# Reading an Interface One Mutation at a Time: A Minibinder on an Imm8 Family Immunity Protein

The surface covered here is a sheet edge-to-loop patch rich in acidic side chains, bordered by the target's C-terminal tail with its aromatic residues. It belongs to an Imm8 family immunity protein from Saccharibacillus. The binder is a 73-residue minibinder that lays two helices, 1 and 3, across the patch. Every structure and every binding outcome below is a computer prediction; nothing has been measured in a laboratory.

Target sequence: MLKPELQSFTVAQESCGEEADDFLIQIELDIGAESMQGSETFVIDVISPTRLEKTLELNETEFGRGMLITRNYDVSRVRSSIQKRLQTCSGETWAEIASNLSKYFRWEYD

Starting binder sequence: VIYTAEEYRERKRRASDLAKSNDPESIREAIRIYVELARSVAEGRRVGPRPPGKRLIFLERRIARALLRLAAA

Predicted complex (target, then binder):
Amino acid sequence: MLKPELQSFTVAQESCGEEADDFLIQIELDIGAESMQGSETFVIDVISPTRLEKTLELNETEFGRGMLITRNYDVSRVRSSIQKRLQTCSGETWAEIASNLSKYFRWEYD
Amino acid sequence: VIYTAEEYRERKRRASDLAKSNDPESIREAIRIYVELARSVAEGRRVGPRPPGKRLIFLERRIARALLRLAAA
């Protein structure tokens, strides 16, 4: 049983409003497993409830896949939440792991 | 050169592995691969008014990150 390993955590884009609680931060995750060379990239949007409300004003509805909703942007807390989610995404092959990760993160090859 | 999806994935994984190294030669090779992938994506992108591919933006950031690591070594 292979486990996903987080090899890189990078802020790819930041969109912050005037208020501290108005943010959308795109995180780029390089994730691999011990059976593979290198990593593949997944993306998750870290979004505040205030920013999400503004999005809903425009779109009425929104699907939640690829989102981590948090009141405050605390990098350590965000990283910890992501690491805990990775622990639930093991598999027999990388294809299986990537499929499980895709339930929560947007895979670069979707 | 336009890579197949599998060739792109394999080369990108190799570049990501090389980019983790503390060896400057390995980092330089990772950059070469990222540049070749970027050229391939640019050659194969659709002609039209649509925004640049996410792959090009991604590769640009990878090249910049690797160059910064090389400068620090």

In the starting model, binder helix 1 places Y8 on the target's Y109, R9 and R13 against E40, and K12 between T41 and E108. Helix 3 sets F58 on E28 and T41, while R61, R62 and R65 face the acidic E28, with R62 also reaching D30. This design is the first baseline; a mutation is carried forward only if it improves on the baseline of its time.

## Trial 1: R9E

R9 sits on binder helix 1, where it forms a salt bridge with the target's E40 and packs against W107 and Y109. The mutation swaps its positive charge for a negative one.

Predicted binding is much weaker, and the baseline stands. The model no longer settles on a reliable placement, so no new contacts can be read. A likely reason is repulsion between E9 and the target's E40.

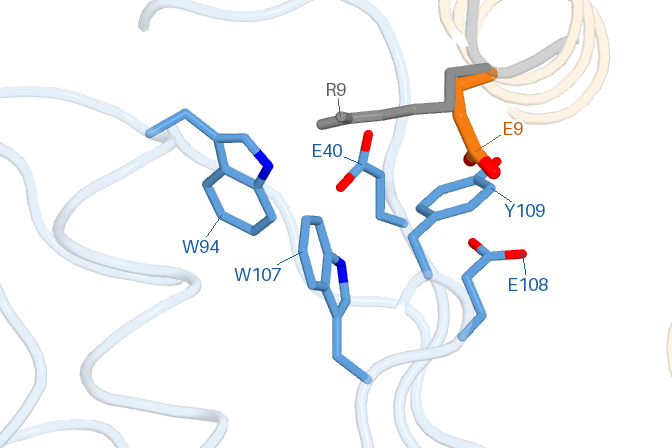
Close-up of R9E laid on the earlier pose, with the old side chain gray, the new one orange and target residues E40, W94, W107, E108 and Y109 blue. Here and below, any dashes link polar atoms that lie close in one sampled model; a bond that most other predictions lack is treated as absent in the text.

## Trial 2: A5P

A5 lies in the loop before helix 1 and has no steady contact with the target. Proline makes the backbone stiffer here.

The modelled interface improves, and A5P joins the baseline. P5 does not touch the target steadily either, so the contacts leave the gain unexplained; a steadier lead-in to the helix is one possibility.

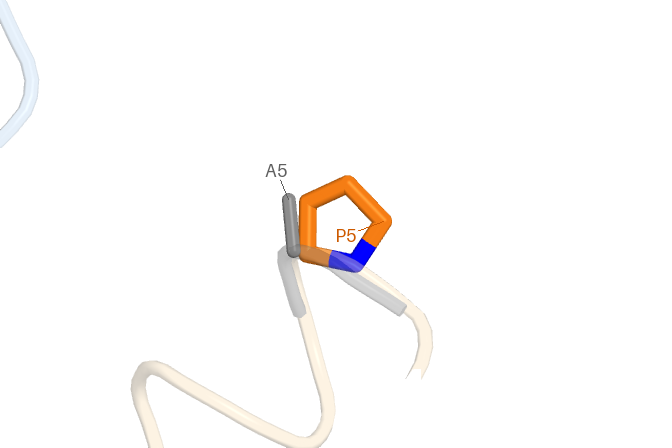
Close-up of A5P, with no target residue near enough to be drawn.

## Trial 3: Y8T and K20N

Both residues are on helix 1. Y8 packs on the target's Y109; K20 packs on Q7 and hydrogen-bonds to S39. The mutations replace an aromatic ring and a long, charged chain with small polar groups.

Predicted binding is weaker, so neither mutation is kept. T8 only grazes Y109, N20 has no steady contact, and the binder shifts: R9 leaves W107 and Y109 for M36, Q37 and G38. Both new side chains are probably too short to replace the lost contacts, but the pair cannot be separated.

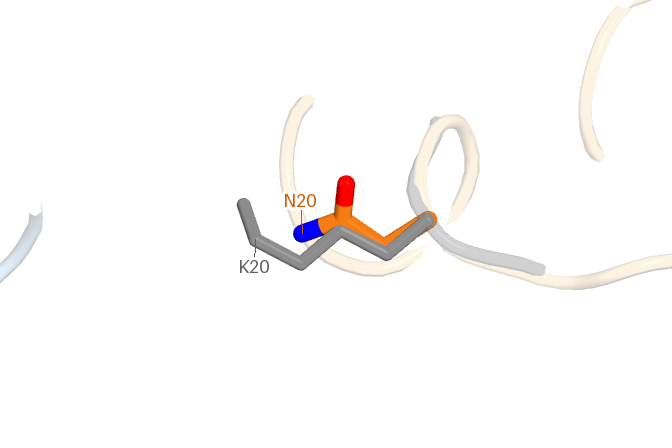
Close-up of K20N with the old binder laid on the new pose and no target residue near enough to be drawn.

## Trial 4: R55P

R55, on helix 3, makes only marginal contact with the target's Y109. Proline removes its charge and also a backbone N-H of the kind helices use for hydrogen bonding.

The modelled interface deteriorates sharply, and the baseline is unchanged. No dependable pose emerges. As R55 contributes little direct contact, disturbance of the helix is a plausible cause.

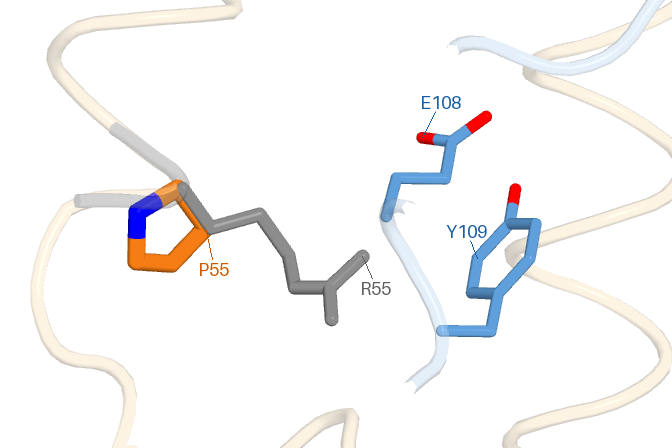
Close-up of R55P laid on the earlier pose, with target residues E108 and Y109.

## Trial 5: R50M

R50 is in the loop leading to helix 3 and has no steady contact with the target. Methionine is similarly long but uncharged and greasy.

Predicted binding is much stronger, and R50M joins A5P in the baseline. M50 now packs on the target's E108. Nearby, V47 packs on Y109, P49 on D110, and the R55 side chain hydrogen-bonds to the backbone of E108. The nonpolar side chain may help this loop settle against the target's tail.

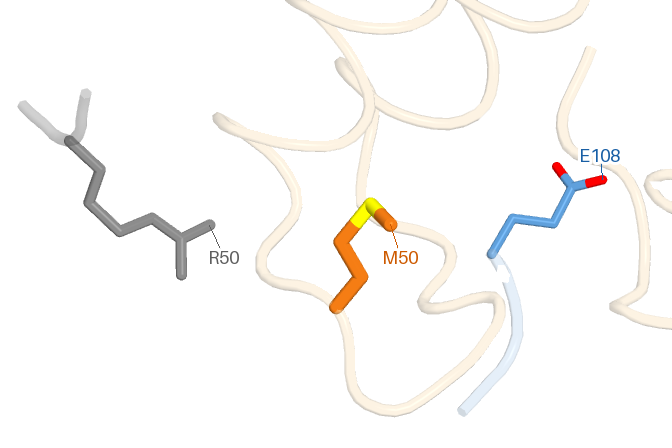
Close-up of R50M with the old binder laid on the new pose, showing target residue E108.

## Trial 6: F58P

F58, on helix 3, packs its ring on the target's E28 and T41. Proline is smaller and poorly suited to the middle of a helix.

The result is a much weaker predicted interface, and F58 stays. The model offers no trustworthy pose, probably because proline disrupts the helix that presents several contact residues.

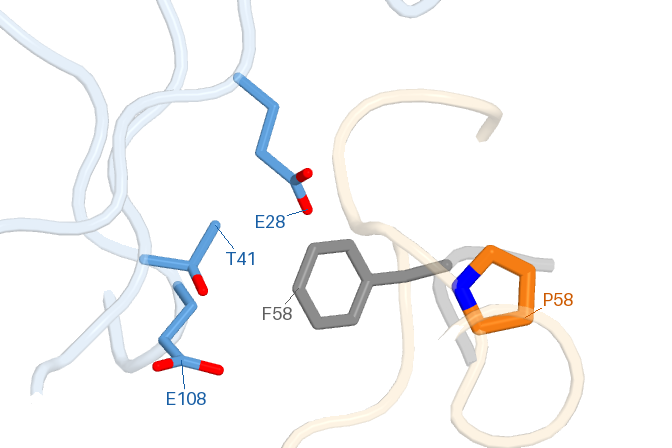
Close-up of F58P, with target residues E28, T41 and E108.

## Trial 7: R13E

R13, on helix 1, packs on the target's M36 and E40 and forms a salt bridge with E40. Glutamate reverses its charge.

Predicted binding falls steeply; the baseline holds. The placement becomes unreliable, as might be expected when an attraction to E40 turns into a repulsion.

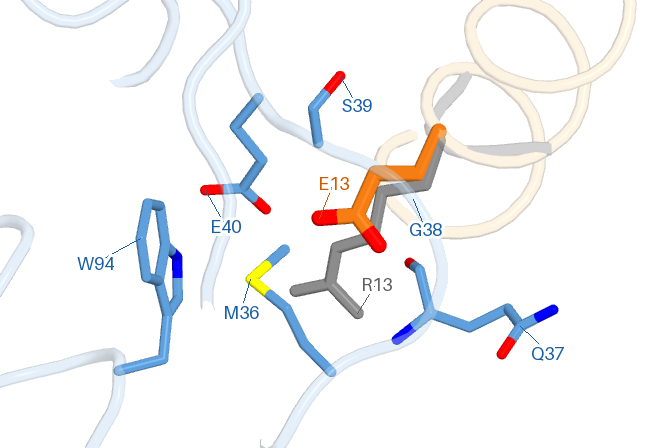
Close-up of R13E laid on the earlier pose, with target residues M36, Q37, G38, S39, E40 and W94.

## Trial 8: P49Q

P49, in the loop before helix 3, packs on the target's D110. Glutamine is polar and frees the backbone to hydrogen-bond.

Predicted binding is essentially unchanged, so the baseline keeps P49. Q49 still packs on D110 and adds a backbone-to-backbone hydrogen bond with it, while R55 gains a salt bridge with E108. The contacts do not explain why these additions bring no benefit.

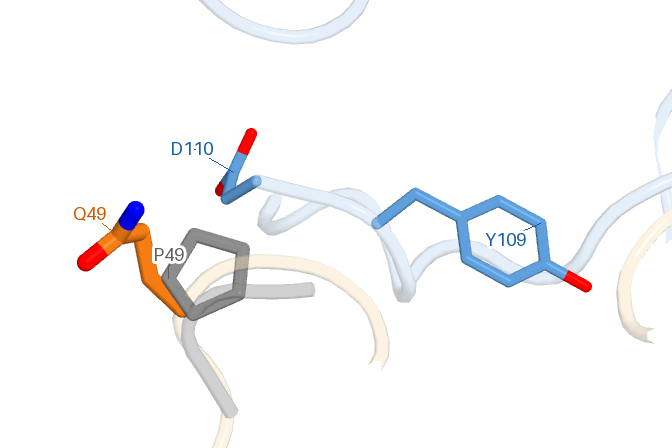
Close-up of P49Q, with target residues Y109 and D110.

## Trial 9: R9M

R9 still pairs with the target's E40 and packs on W107 and Y109. Methionine keeps the length but drops the charge.

The modelled interface is much worse, and R9 remains. M9 packs on M36, G38, S39, E40 and W94, but the pose shifts: Y8 loses Y109 and K12 loses T41, though K12 now pairs with E40. Touching more residues does not make up for the change, perhaps because the shift costs contacts elsewhere.

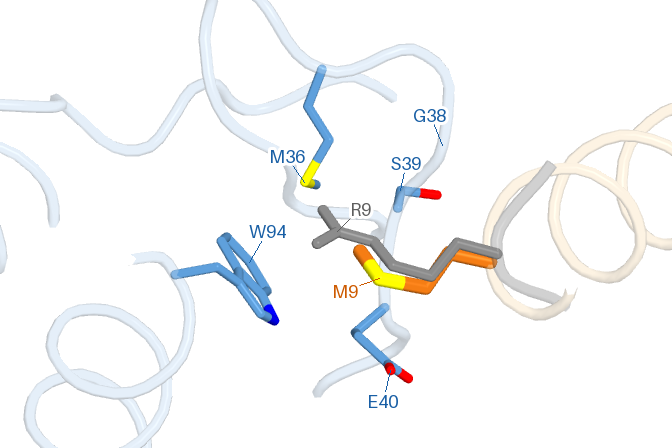
Close-up of R9M with the old binder laid on the new pose, showing target residues M36, G38, S39, E40 and W94.

## Trial 10: V47A

V47, in the loop before helix 3, packs on the target's Y109. Alanine keeps the nonpolar character but has less bulk.

Predicted binding is far weaker, and V47 stays. A47 has no steady contact, and its neighbors let go as well: P49 from D110, M50 from E108, and R55 from the backbone of E108. Alanine is probably too small to hold the loop against Y109.

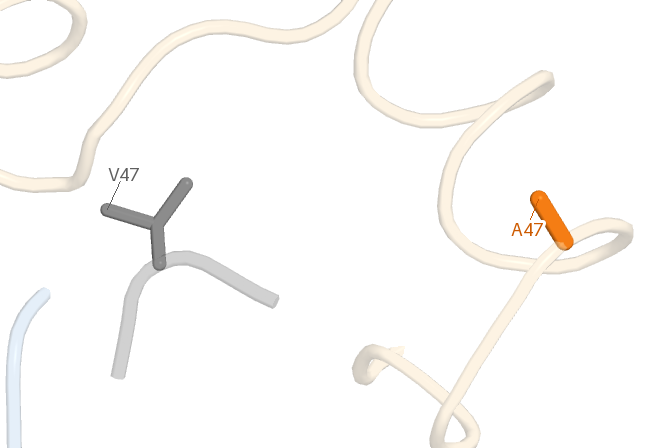
Close-up of V47A with the old binder laid on the new pose and no target residue near enough to be drawn.

## Trial 11: R13Q

R13 packs on the target's M36 and E40 and pairs with E40. Glutamine is neutral, which tests loss of charge without reversal.

The modelled interface again deteriorates greatly, leaving the baseline as it was. No reliable pose is found. Together with R13E, this suggests that the positive charge facing E40 matters.

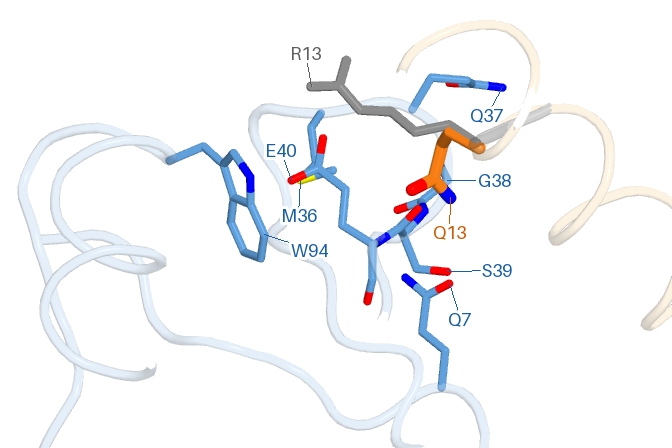
Close-up of R13Q laid on the earlier pose, with target residues Q7, M36, Q37, G38, S39, E40 and W94.

## Trial 12: R9P and F58I

R9, near the start of helix 1, pairs with the target's E40 and packs on W107 and Y109. F58, on helix 3, packs on E28 and T41. One mutation brings in proline, the other a smaller, still greasy side chain.

Predicted binding is stronger, and both mutations enter the baseline. P9 keeps Y109 and I58 keeps T41. R55 gains a salt bridge with E108 and packs on Y109, while R65 loses T10 and E28. The new R55 pairing may offset the lost one at position 9, but the credit cannot be divided between the mutations.

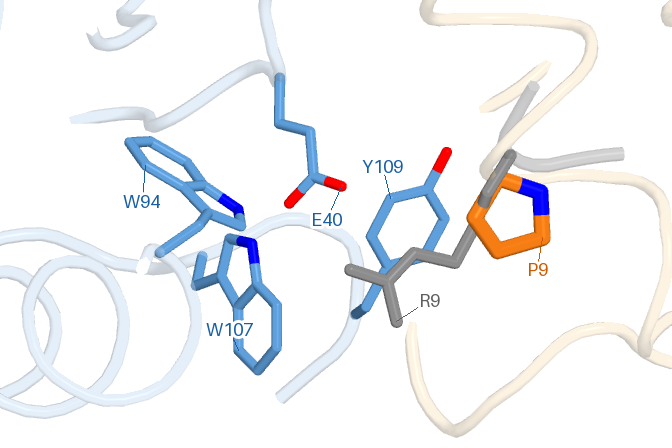
Close-up of R9P, with target residues E40, W94, W107 and Y109.

## Trial 13: K20Q and M50R

K20, on helix 1, packs on and hydrogen-bonds to the target's Q7. M50, in the loop, packs on E108. The first mutation removes a charge; the second restores the starting arginine.

Predicted binding is much weaker, and both are dropped. Q20 barely reaches S8 and R50 barely reaches Y109. The pose shifts, with P9 losing Y109 and R13 losing M36 and E40. Losing the nonpolar contact at position 50 may contribute, but the two changes are not isolated.

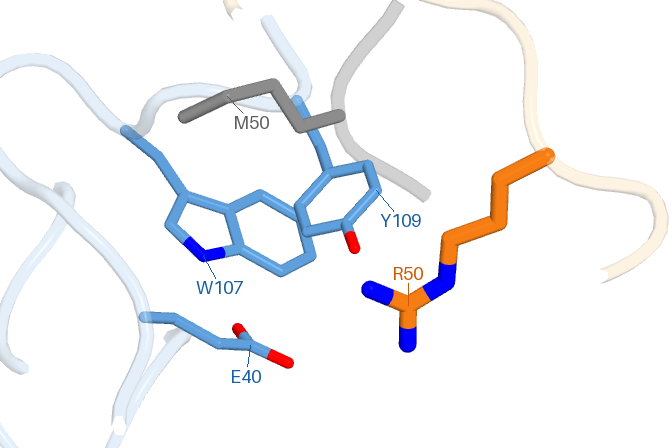
Close-up of M50R with the old binder laid on the new pose, showing target residues E40, W107 and Y109.

## Trial 14: K12M

K12, on helix 1, hydrogen-bonds to the target's T41 and both packs on and pairs with E108. Methionine is long but neutral.

The modelled interface deteriorates severely, so K12 stays. The complex has no dependable pose, most simply because methionine cannot replace the lysine's charge beside E108.

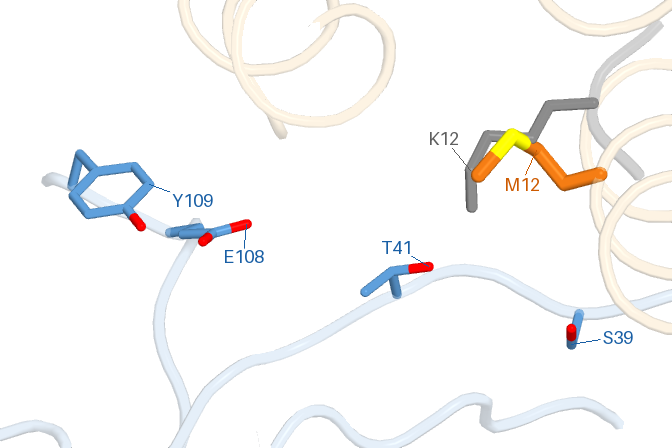
Close-up of K12M, with target residues S39, T41, E108 and Y109.

## Trial 15: K12H and P49N

K12 bonds to the target's T41 and pairs with E108; P49 packs on D110. The mutations put a shorter ring on helix 1 and a polar side chain in the loop.

Much weaker binding is predicted, and the baseline is retained. H12 hydrogen-bonds to E108 but loses T41. N49 packs on D110 and bonds to its backbone through both its own backbone and its side chain. Histidine's shorter reach and weaker positive character may be the problem, though N49 cannot be ruled out.

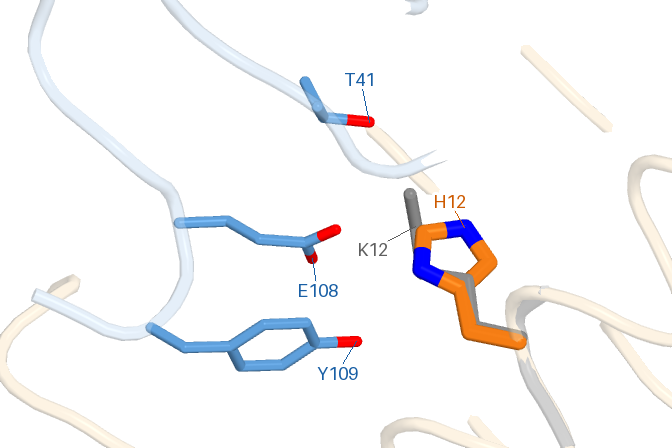
Close-up of K12H, with target residues T41, E108 and Y109.

## Trial 16: S16T and R62N

The S16 side chain, on helix 1, hydrogen-bonds to the backbone of the target's S39. R62, on helix 3, forms salt bridges with E28 and D30. Threonine adds a methyl group; asparagine is short and neutral.

Predicted binding drops by a large margin, and neither mutation is adopted. T16 keeps its bond, but N62 barely touches D30, and R65 trades S8 for T10. The lost salt bridges are the likelier cause, though the pair leaves this unproven.

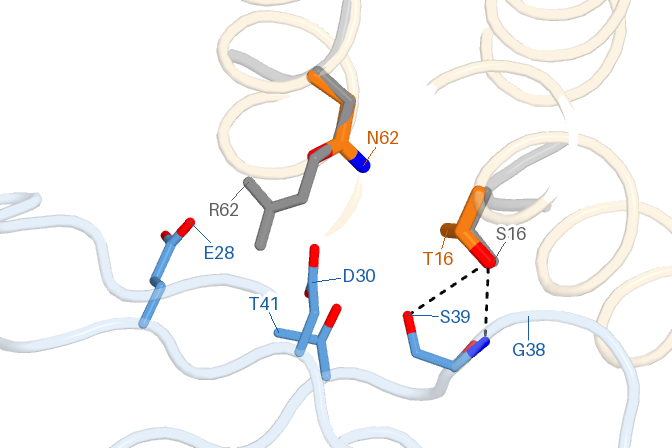
Close-up of S16T and R62N, with target residues E28, D30, G38, S39 and T41.

## Trial 17: K12N and K20Y

K12 contacts the target's T41 and E108, and K20 contacts Q7. Both helix 1 lysines lose their charge, one to a short polar group and the other to an aromatic ring.

The modelled interface is far worse, and the baseline survives. The binder adopts a different pose, with N12 hydrogen-bonded to D30 and Y20 packed on V75. Losing two positive charges on an acidic surface may be responsible, but the separate effects are unknown.

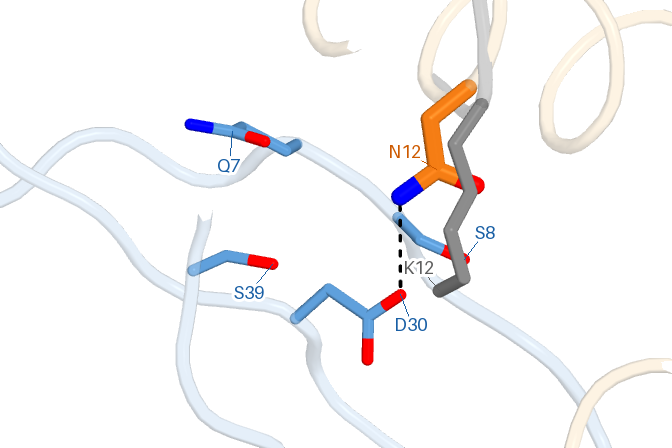
Close-up of K12N with the old binder laid on the new pose, showing target residues Q7, S8, D30 and S39.

## The design that remains

The overall best carries A5P, R9P, R50M and F58I. Its predicted binding is much stronger than the starting design's, and its modelled pose is confident.

Final binder sequence: VIYTPEEYPERKRRASDLAKSNDPESIREAIRIYVELARSVAEGRRVGPMPPGKRLIILERRIARALLRLAAA

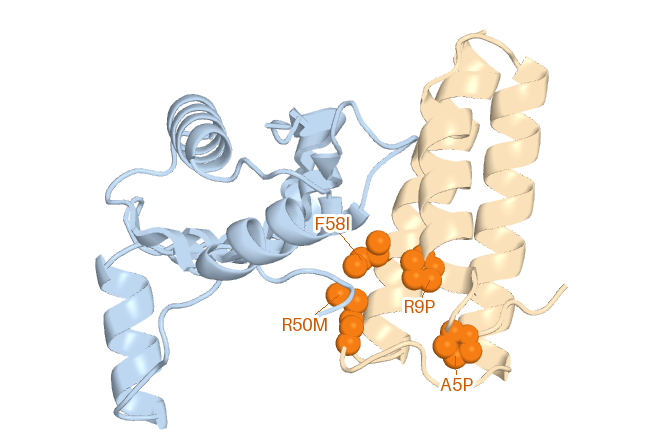
The whole final complex, with the target pale blue, the binder pale orange and the side chains that differ from the start shown as orange spheres.

## What this target wants from a binder

The predictions favor positive side chains facing the target's acidic patch. Binder R13 should stay positive opposite E40: both glutamate and glutamine fail there. K12 should remain lysine near T41 and E108; methionine fails alone, and histidine and asparagine fail in pairs. R62, facing E28 and D30, probably follows the same rule, and K20 is best left alone, though its replacements were only tested in pairs.

Near the target's tail, the predictions favor nonpolar loop contacts: valine rather than alanine at position 47, and methionine rather than arginine at 50. Position 49 tolerates glutamine. An aromatic Y8 on Y109 looks useful, but was not tested alone.

Position 9 is less simple. Glutamate and methionine fail, yet proline is accepted alongside F58I, so a positive charge is not strictly required there. Position 58 accepts isoleucine in that same pair.

Avoid negative charge near E40, and avoid proline at positions 55 and 58 in helix 3. Proline is favored at position 5, before helix 1. Above all, judge a mutation by whether the whole pose holds, not by how many contacts the new residue makes.